# Fitting a minibinder to a plant proteasome beta subunit

A lone arginine is the only positively charged side chain in this binding site on proteasome subunit beta from green plants (Viridiplantae). It sits at one end of a helical surface, beside which lie a hydrophobic strand and an extended loop.

Target sequence: MTKQHANWSPYDNNGGTCVAIAGSDYCVIAADTRMSTGYSILTRDYSKIHKLADKAVLSSSGFQADVKALQKVLTSRHLVYQHQHNKHMSCPAMAQLLSNTLYFKRFFPYYAFNVLGGLDENAQEPSPLLLPAQDAITPLSEPEAVDLVKTVFASATERDIYTGDKLEIMILKADGIKTEVMDLRKD

Starting minibinder, 92 residues: SKREIRFRADPNDRVRVRLRDIDDDVRIPIAVLGPGGIIAAARLELDDDGNFDAIPTLRLAPPNQLYTLIVNAPDRDVPLDPELEVDPDLPN

Backbone model:
């Protein structure tokens, strides 16, 4: 993404951090809840995690107007798909939709940093999927992965003034989605 | 207990993480952070010499990129003093 500036800009970087990790039968997606404008905190309890389908979740940071526009496009196209095919879009199909949507605007991109995570349930065994892809599926158990994510955000909030306030963690498994929230540094 | 170490690596490098003098009942997750978040997560495993060791599978890019290793032993209060080796010729 190329940054273009004059004395003023219609774009605003609202900050934040989104991460994901995939294990053998789960996907963990997490984001802080701080939303900033310039050096000011705009809100401390803003969810960056958006459920696109039963087993597909998008987490985004960056320019919130573009984040919302992207979410609306994906949600709208998923709804059309559901009406046309009388079934939910799979996680791999949603990942392809996200990729095509971002590519369509490659010369005027969404100013958003996105992580899509979910489970591919169209295979014989449900398997996790991340976009962008993780180099290898972690051998960590779900509790170990959640603890590691908490450690990553504790580190991030110490070094990034745009990361903080609360951590929202979503855990996607075949039997459902669980959400955990914890405090981060608020200063 | 937790520890973080910054290191630089090139695209074909491999990274070995080793802890010495650790109780063999300790579970020690690690994460490697790059641009855009976590690029690997693994667990140190006890090797034949009695040290905890891992060579996580990584796709590193671009050249001379800064990464962060996080070593985490959340269930134990153990000293963490990890040794890092960055070398394209490390074994699998």
């Amino acid at each position: 993404m190329t940054k273009q500036h004059a004395n003023w800009s219609p774009y605003d970087n609202n900050g934040g951090t989104c991460v994901a990790i995939a294990g053998s039968d789960y996907c963990v997606i997490a984001a802080d809840t701080r939303m900033s404008t310039g050096y000011s905190i705009l809100t401390r309890d803003y969810s960056k995690i958006h459920k696109l389908a039963d087993k597909a979740v998008l987490s985004s940071s960056g320019f919130q107007a573009d984040v919302k526009a992207l979410q609306k496009v994906l949600t709208s196209r998923h709804l059309v798909y559901q009406h046309q095919h009388n079934k939910h879009m799979s996680c791999p199909a949603m990942a392809q939709l996200l990729s095509n949507t971002l590519y369509f605007k490659r010369f005027f991109p969404y100013y958003a940093f996105n992580v899509l995570g979910g489970l591919d349930e169209n295979a014989q065994e449900p398997s996790p999927l991340l976009l962008p892809a993780q180099d290898a599926i972690t051998p960590l158990s779900e509790p170990e992965a959640v603890d590691l994510v908490k450690t990553v955000f504790a580190s991030a909030t110490e070094r990034d003034i745009y990361t903080g306030d609360k951590l929202e963690i979503m855990i996607l498994k075949a039997d459902g989605i669980k959400t955990e929230v914890m405090d981060l540094r608020k200063d | 207990s937790k520890r973080e170490i910054r290191f630089r690596a090139d695209p074909n490098d491999r990274v070995r993480v080793r802890l010495r003098d650790i109780d063999d009942d300790v579970r020690i997750p690690i994460a490697v952070l790059g641009p855009g978040g976590i690029i690997a997560a693994a667990r140190l495993e006890l090797d034949d010499d009695g040290n905890f060791d891992a060579i996580p599978t990584l796709r590193l890019a671009p050249p001379n990129q800064l990464y962060t290793l996080i070593v985490n032993a959340p269930d134990r209060d153990v000293p963490l003093d990890p040794e890092l080796e960055v070398d394209p010729d490390l074994p699998n």

Each variant carried one swap and was compared with the parent, meaning the best design up to that point. Every gain, loss and tie described here, like every structure, was computed rather than measured.

## 1. A41H

Binder A41, on strand 4, only grazed target I21, T138, L140 and L148. With histidine in its place, the variant ranked worse than the parent. H41 rested against target I21 and T138 and hydrogen-bonded to Q134, but binder R43 lost its hydrogen bond to the backbone of target P139, and binder R6 lost its packing against target R159. Making room for the ring may have cost more than its contacts returned in this setting.

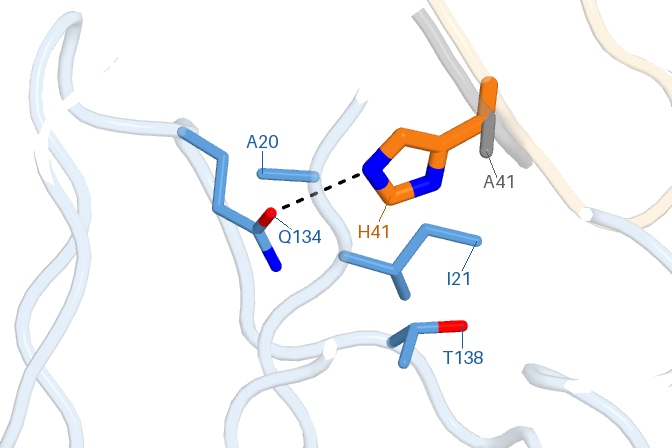
A41H near target I21, Q134 and T138, with the old binder overlaid on the new pose, the old side chain gray, the new one orange and target residues blue. In every panel, a dashed line is a polar contact in that particular model; the text counts only contacts that most of the models share.

## 2. A31K

Binder A31, on strand 3, set its methyl group against L148 of the target helix. The lysine variant was a far poorer predicted binder, and it could not be placed on the target with confidence. A long, charged side chain probably suited this hydrophobic spot badly.

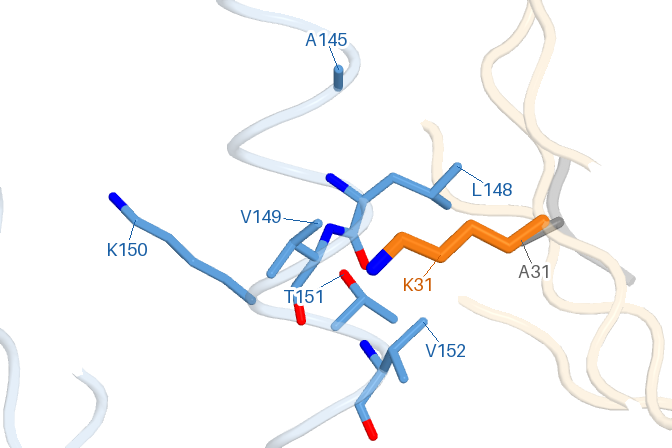
A31K overlaid on the parent's pose, near target L148, T151 and V152.

## 3. A31V

Valine was the next replacement for binder A31, the neighbour of target L148. This variant scored far below the parent, again without a reliable pose. Since valine is nonpolar, charge alone could not account for both results, and a shortage of space seemed likely.

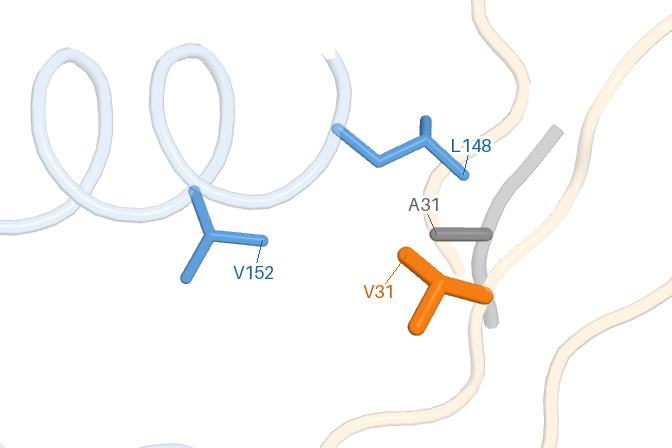
A31V beside target L148 and V152.

## 4. L58S

Binder L58 lay in a loop and made no lasting contact with the target. Swapping it for serine left predicted binding weaker. S58 made no lasting contact either, but the binder shifted: its P35 met target F113, and its R43 lost a salt bridge to target E144. Direct contacts at position 58 did not explain the result, though the leucine may have supported the binder's own shape.

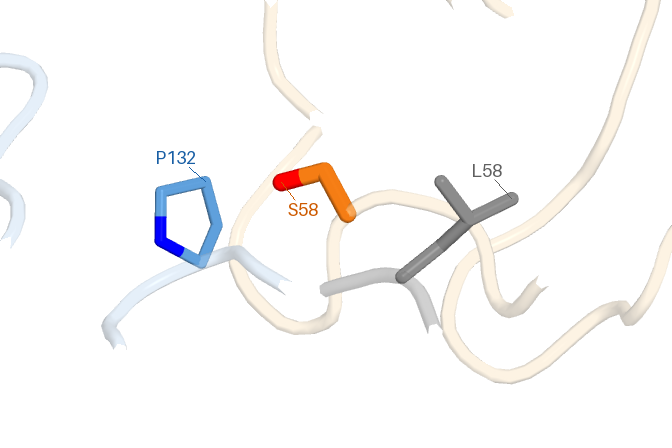
L58S and target P132, with the old binder overlaid on the new pose.

## 5. P29L

Binder P29, on strand 3, leaned against target L140 and E144. The leucine variant ranked better and became the parent. L29 touched only E144, and binder R43 lost its hydrogen bond to the backbone of target P139, so the contacts offered no clear reason for the gain. One possibility is that leucine suited the strand better, because proline restricts the backbone and lacks the amide hydrogen used in strand pairing.

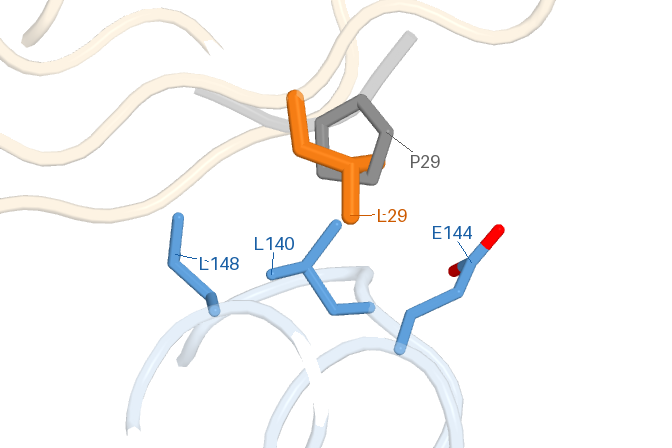
P29L with target L140, E144 and L148.

## 6. A31F

In the parent carrying P29L, binder A31 still lay against target L148. A swap to phenylalanine came out far behind in the prediction, and no dependable pose emerged. Phenylalanine often pairs well with leucine, but here there was probably no room for its ring.

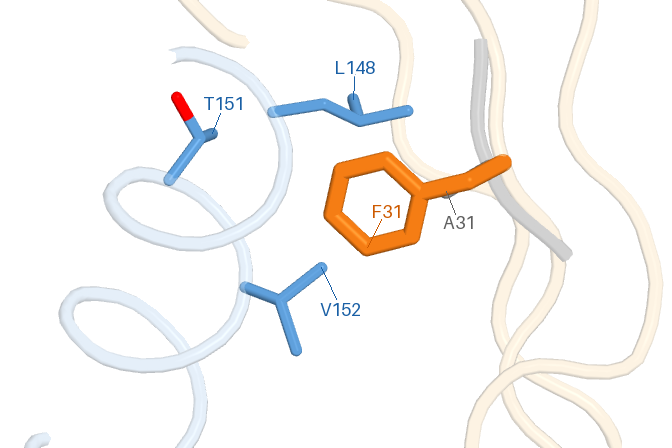
A31F overlaid on the parent's pose, near target L148, T151 and V152.

## 7. A41H

Histidine was tried again at binder position 41, where the alanine now touched target I21 and made a backbone hydrogen bond to T138. The variant was a far better predicted binder, and P29L/A41H became the parent.

H41 nestled against target I21, A136 and L140 and hydrogen-bonded to Q134, while its backbone paired with those of D135 and I137. Nearby, binder I38, A40 and A42 gained contacts with target Q134, D135 and I137, respectively. The gain probably came from the target loop lying along strand 4 like an added strand of the sheet. The same swap had ranked worse in variant 1, and the two sequences differed only by P29L. The value of a swap can therefore depend on a residue elsewhere in the binder.

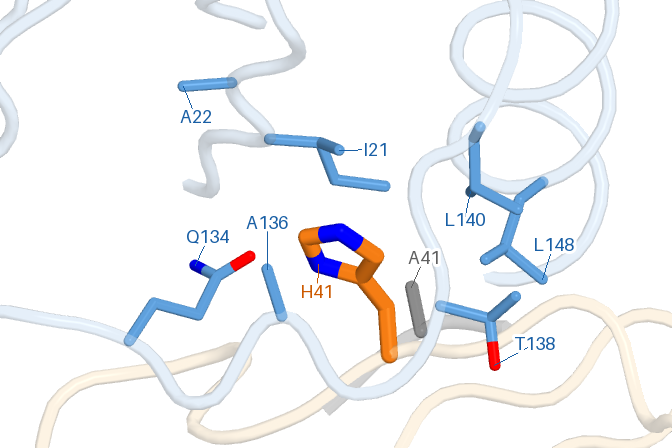
A41H among target I21, Q134, A136, T138 and L140.

## 8. E4Q

Binder E4, on strand 1, hydrogen-bonded to target S155 and formed a salt bridge with R159, the site's lone arginine. With glutamine there, the variant ranked about level with the parent, which was kept. Q4 hydrogen-bonded to target S155 and E158, while the bridge to R159 disappeared, as did one between binder K2 and target E158. A neutral polar group of similar size apparently made up for the missing charge.

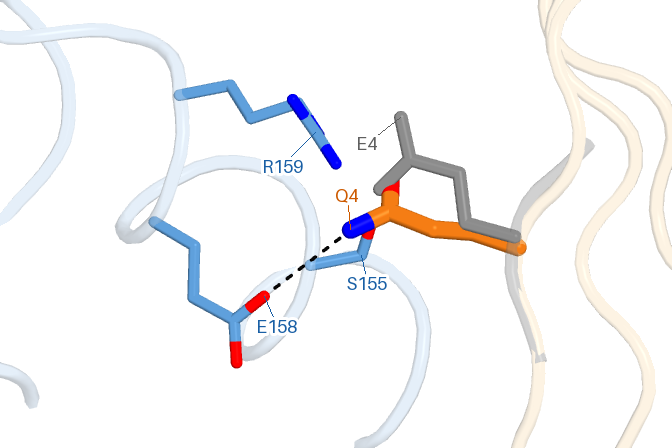
E4Q facing target S155, E158 and R159.

## 9. A40R

Binder A40, on strand 4, sat against target D135. Arginine in that position made predicted binding much weaker. R40 did form a salt bridge with D135 and touched I137, and binder P74 reached target D147. However, binder I39 and T57 lost their backbone hydrogen bonds to D135, and binder I38 lost its packing against target Q134. The new charge pair seemed a poor trade for a close fit along the loop.

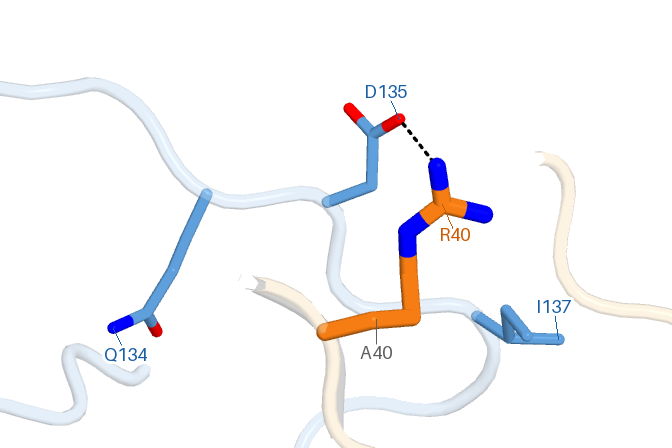
A40R beside target Q134, D135 and I137.

## 10. H41V

Binder H41 touched target I21, A136 and L140 and hydrogen-bonded to Q134, D135 and I137. Its replacement by valine scored far below the parent. V41 found packing partners in target I21, T138, L140 and L148 but kept none of those hydrogen bonds, and binder I38 let go of target Q134. Binder R59 gained a salt bridge to target D135. Like alanine, valine lacks a polar side chain, which may be why neither held the loop as histidine did alongside L29.

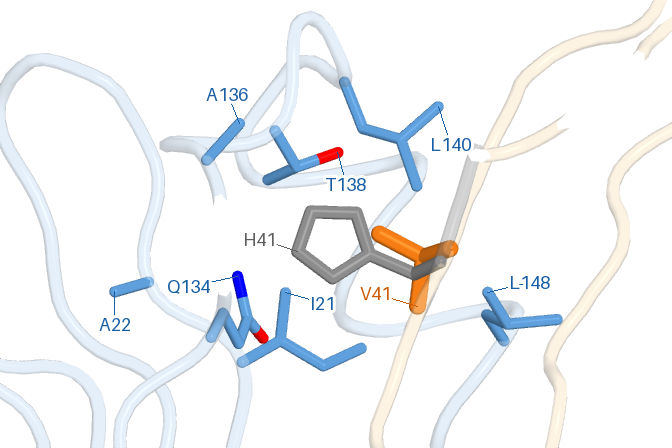
H41V among target I21, Q134, T138, L140 and L148.

## 11. A31Y

Tyrosine replaced binder A31 at its contact with target L148. The variant ranked far worse. The binder adopted a different pose, in which Y31 lay against target V152. This suggested that the parent's arrangement could not accommodate the ring.

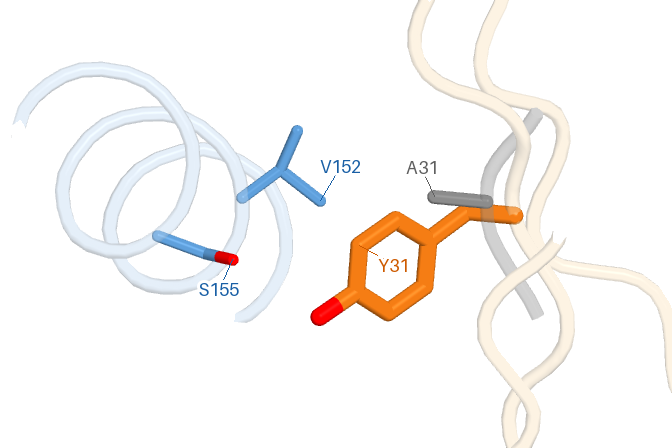
A31Y near target V152 and S155, with the old binder overlaid on the new pose.

## 12. A40V

Binder A40, in contact with target D135, was swapped for valine. The result was a much poorer predicted binder whose placement on the target was uncertain. Taken with the arginine variant, this suggested that the target loop ran too close to admit a larger side chain, whether charged or nonpolar.

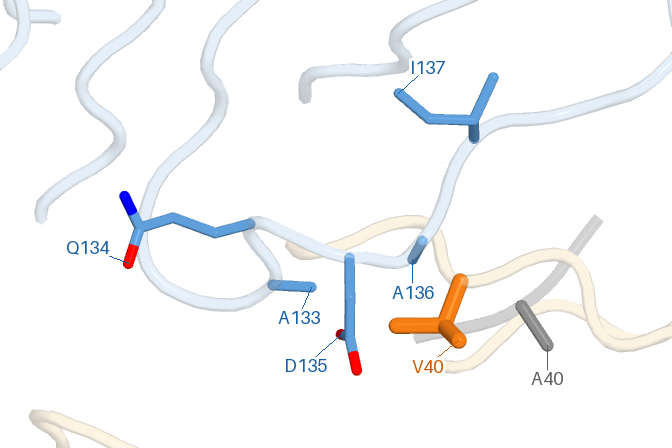
A40V alongside target loop residues A133 to I137.

## 13. A31G

A swap to glycine removed the methyl group that binder A31 presented to target L148. This variant came out far behind in the prediction. G31 scarcely reached L148, and although binder P74 gained a contact with target D147, binder A40 and R59 lost their packing against target D135 and P132. Alanine probably filled a small space that glycine left empty and larger residues overfilled. Glycine's flexibility may also have loosened the strand.

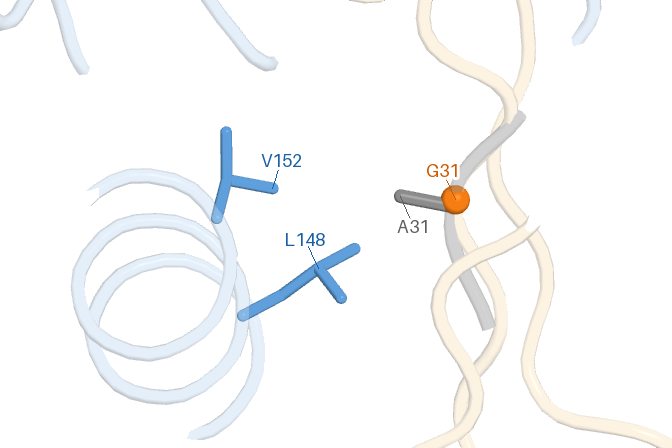
A31G opposite target L148 and V152.

## 14. R43I

Binder R43, on strand 4, made a backbone hydrogen bond to target T138, a hydrogen bond to the backbone of P139 and a salt bridge with E144. With isoleucine there, predicted binding was far weaker, and the modelled pose was unreliable. Isoleucine has neither the reach nor the polar tip of arginine, so the swap probably removed a link to both the target's loop and its helix.

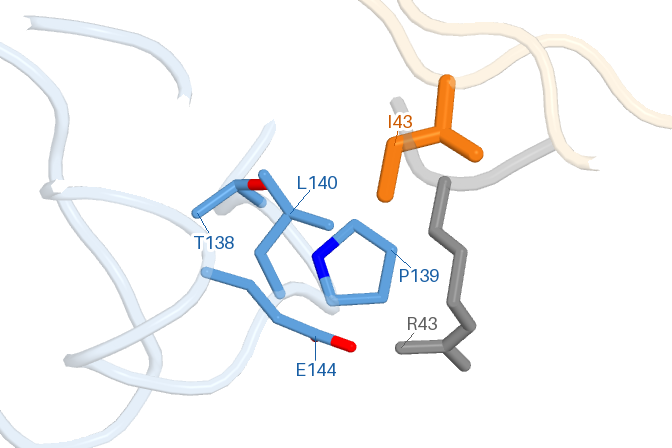
R43I with target T138, P139, L140 and E144.

## 15. E4Y

Binder E4, the partner of target S155 and R159, was changed to tyrosine. The variant scored far below the parent. It settled into another pose, with Y4 against target L148. Because glutamine had been tolerated, the bulky aromatic ring was a likelier cause than the loss of charge.

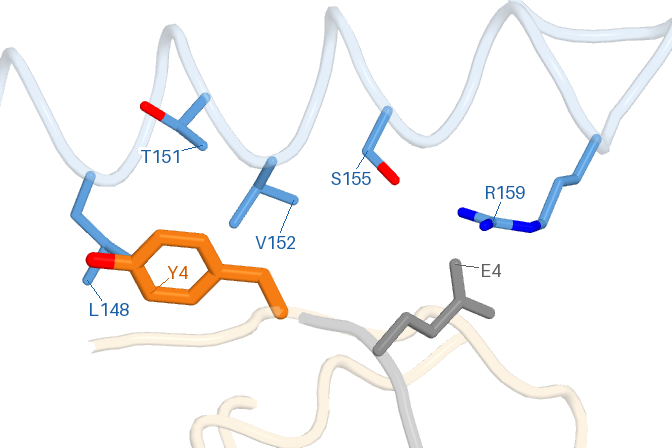
E4Y with target L148, S155 and R159.

## 16. I39A

Binder I39, on strand 4, met the target through a hydrogen bond between its backbone and that of D135. Trimmed to alanine, it gave a variant that ranked far worse. A39 had no persistent target contact, binder I38 lost its hold on target Q134, and binder L29 parted from target E144. New contacts formed with target T138, S155 and A156, evidently without compensating. Isoleucine's branched side chain favors strand geometry, so it may have held the backbone in position for pairing.

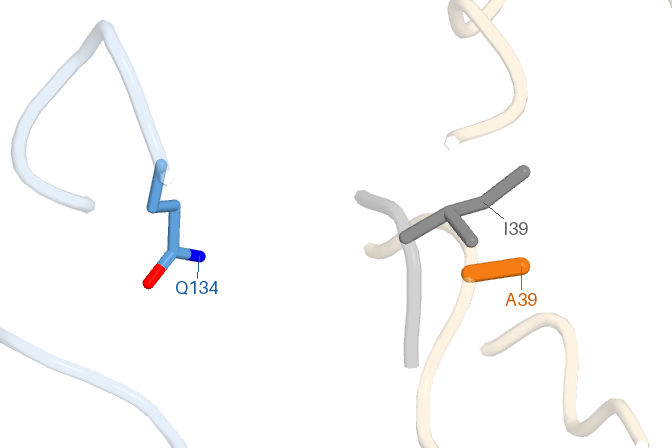
I39A near target Q134.

## 17. I38T

Binder I38, in the loop before strand 4, pressed against target V19, I21 and Q134 and made a backbone hydrogen bond to Q134. The threonine variant was a far poorer predicted binder. T38 merely brushed target C18 in a shifted pose, and binder I39 lost its backbone pairing with target D135. Binder K2 and L29 also came away from target T151 and E144. Threonine branches as isoleucine does, but was probably too small and polar for this patch.

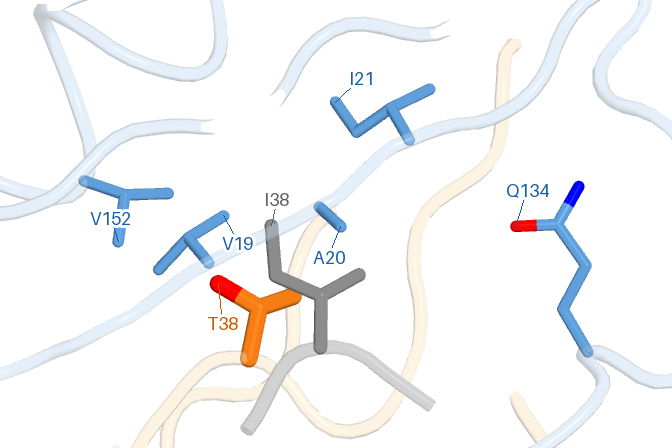
I38T with target V19, I21, Q134 and V152.

## 18. I38L

Leucine, an isomer of isoleucine, replaced binder I38 where it met target V19, I21 and Q134. Predicted binding was much weaker. L38 still touched V19 and I21 but no longer engaged Q134. Binder I39 and A40 lost their contacts with target D135, and binder L29 left target E144. Together with the threonine result, this implied that the position needed isoleucine's shape as well as its hydrophobic bulk.

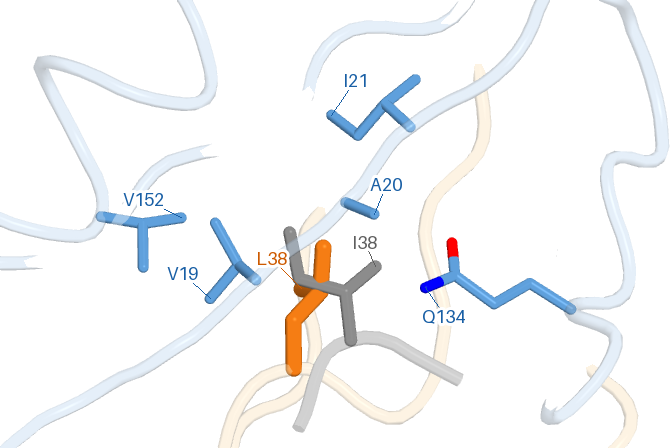
I38L among target V19, I21, Q134 and V152.

## What the predictions favor

The best design was variant 7, carrying P29L/A41H. It ranked far better than the starting design, and its interface was predicted with confidence.

Final sequence: SKREIRFRADPNDRVRVRLRDIDDDVRILIAVLGPGGIIAHARLELDDDGNFDAIPTLRLAPPNQLYTLIVNAPDRDVPLDPELEVDPDLPN

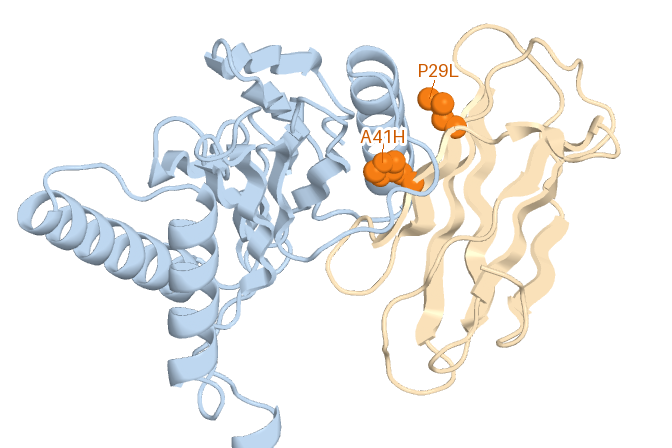
The whole final complex, with the target pale blue, the binder pale orange and the side chains changed by P29L/A41H as orange spheres.

The predictions favored a binder that paired strand 4 with the target loop from Q134 to T138 while covering the neighbouring helix. Histidine at binder position 41 supplied both packing and hydrogen bonding, but helped only once leucine had replaced proline at 29. Around it, the preferred binder residues were isoleucine at 38 against target V19 and I21, isoleucine at 39, probably to support backbone pairing, a small alanine at 40 beside target D135, and arginine at 43 reaching target E144.

Against the helix, alanine was the only residue tested at binder position 31 that suited target L148, while position 4 accepted either glutamate or glutamine next to target S155. Binder L33 and I70 covered target V152, although neither was varied. The predictions argued against enlarging binder positions 31 or 40, placing glycine at 31 or tyrosine at 4, and making L58 a serine. Above all, they disfavored swaps that gained a local contact at the expense of backbone pairing with the target loop.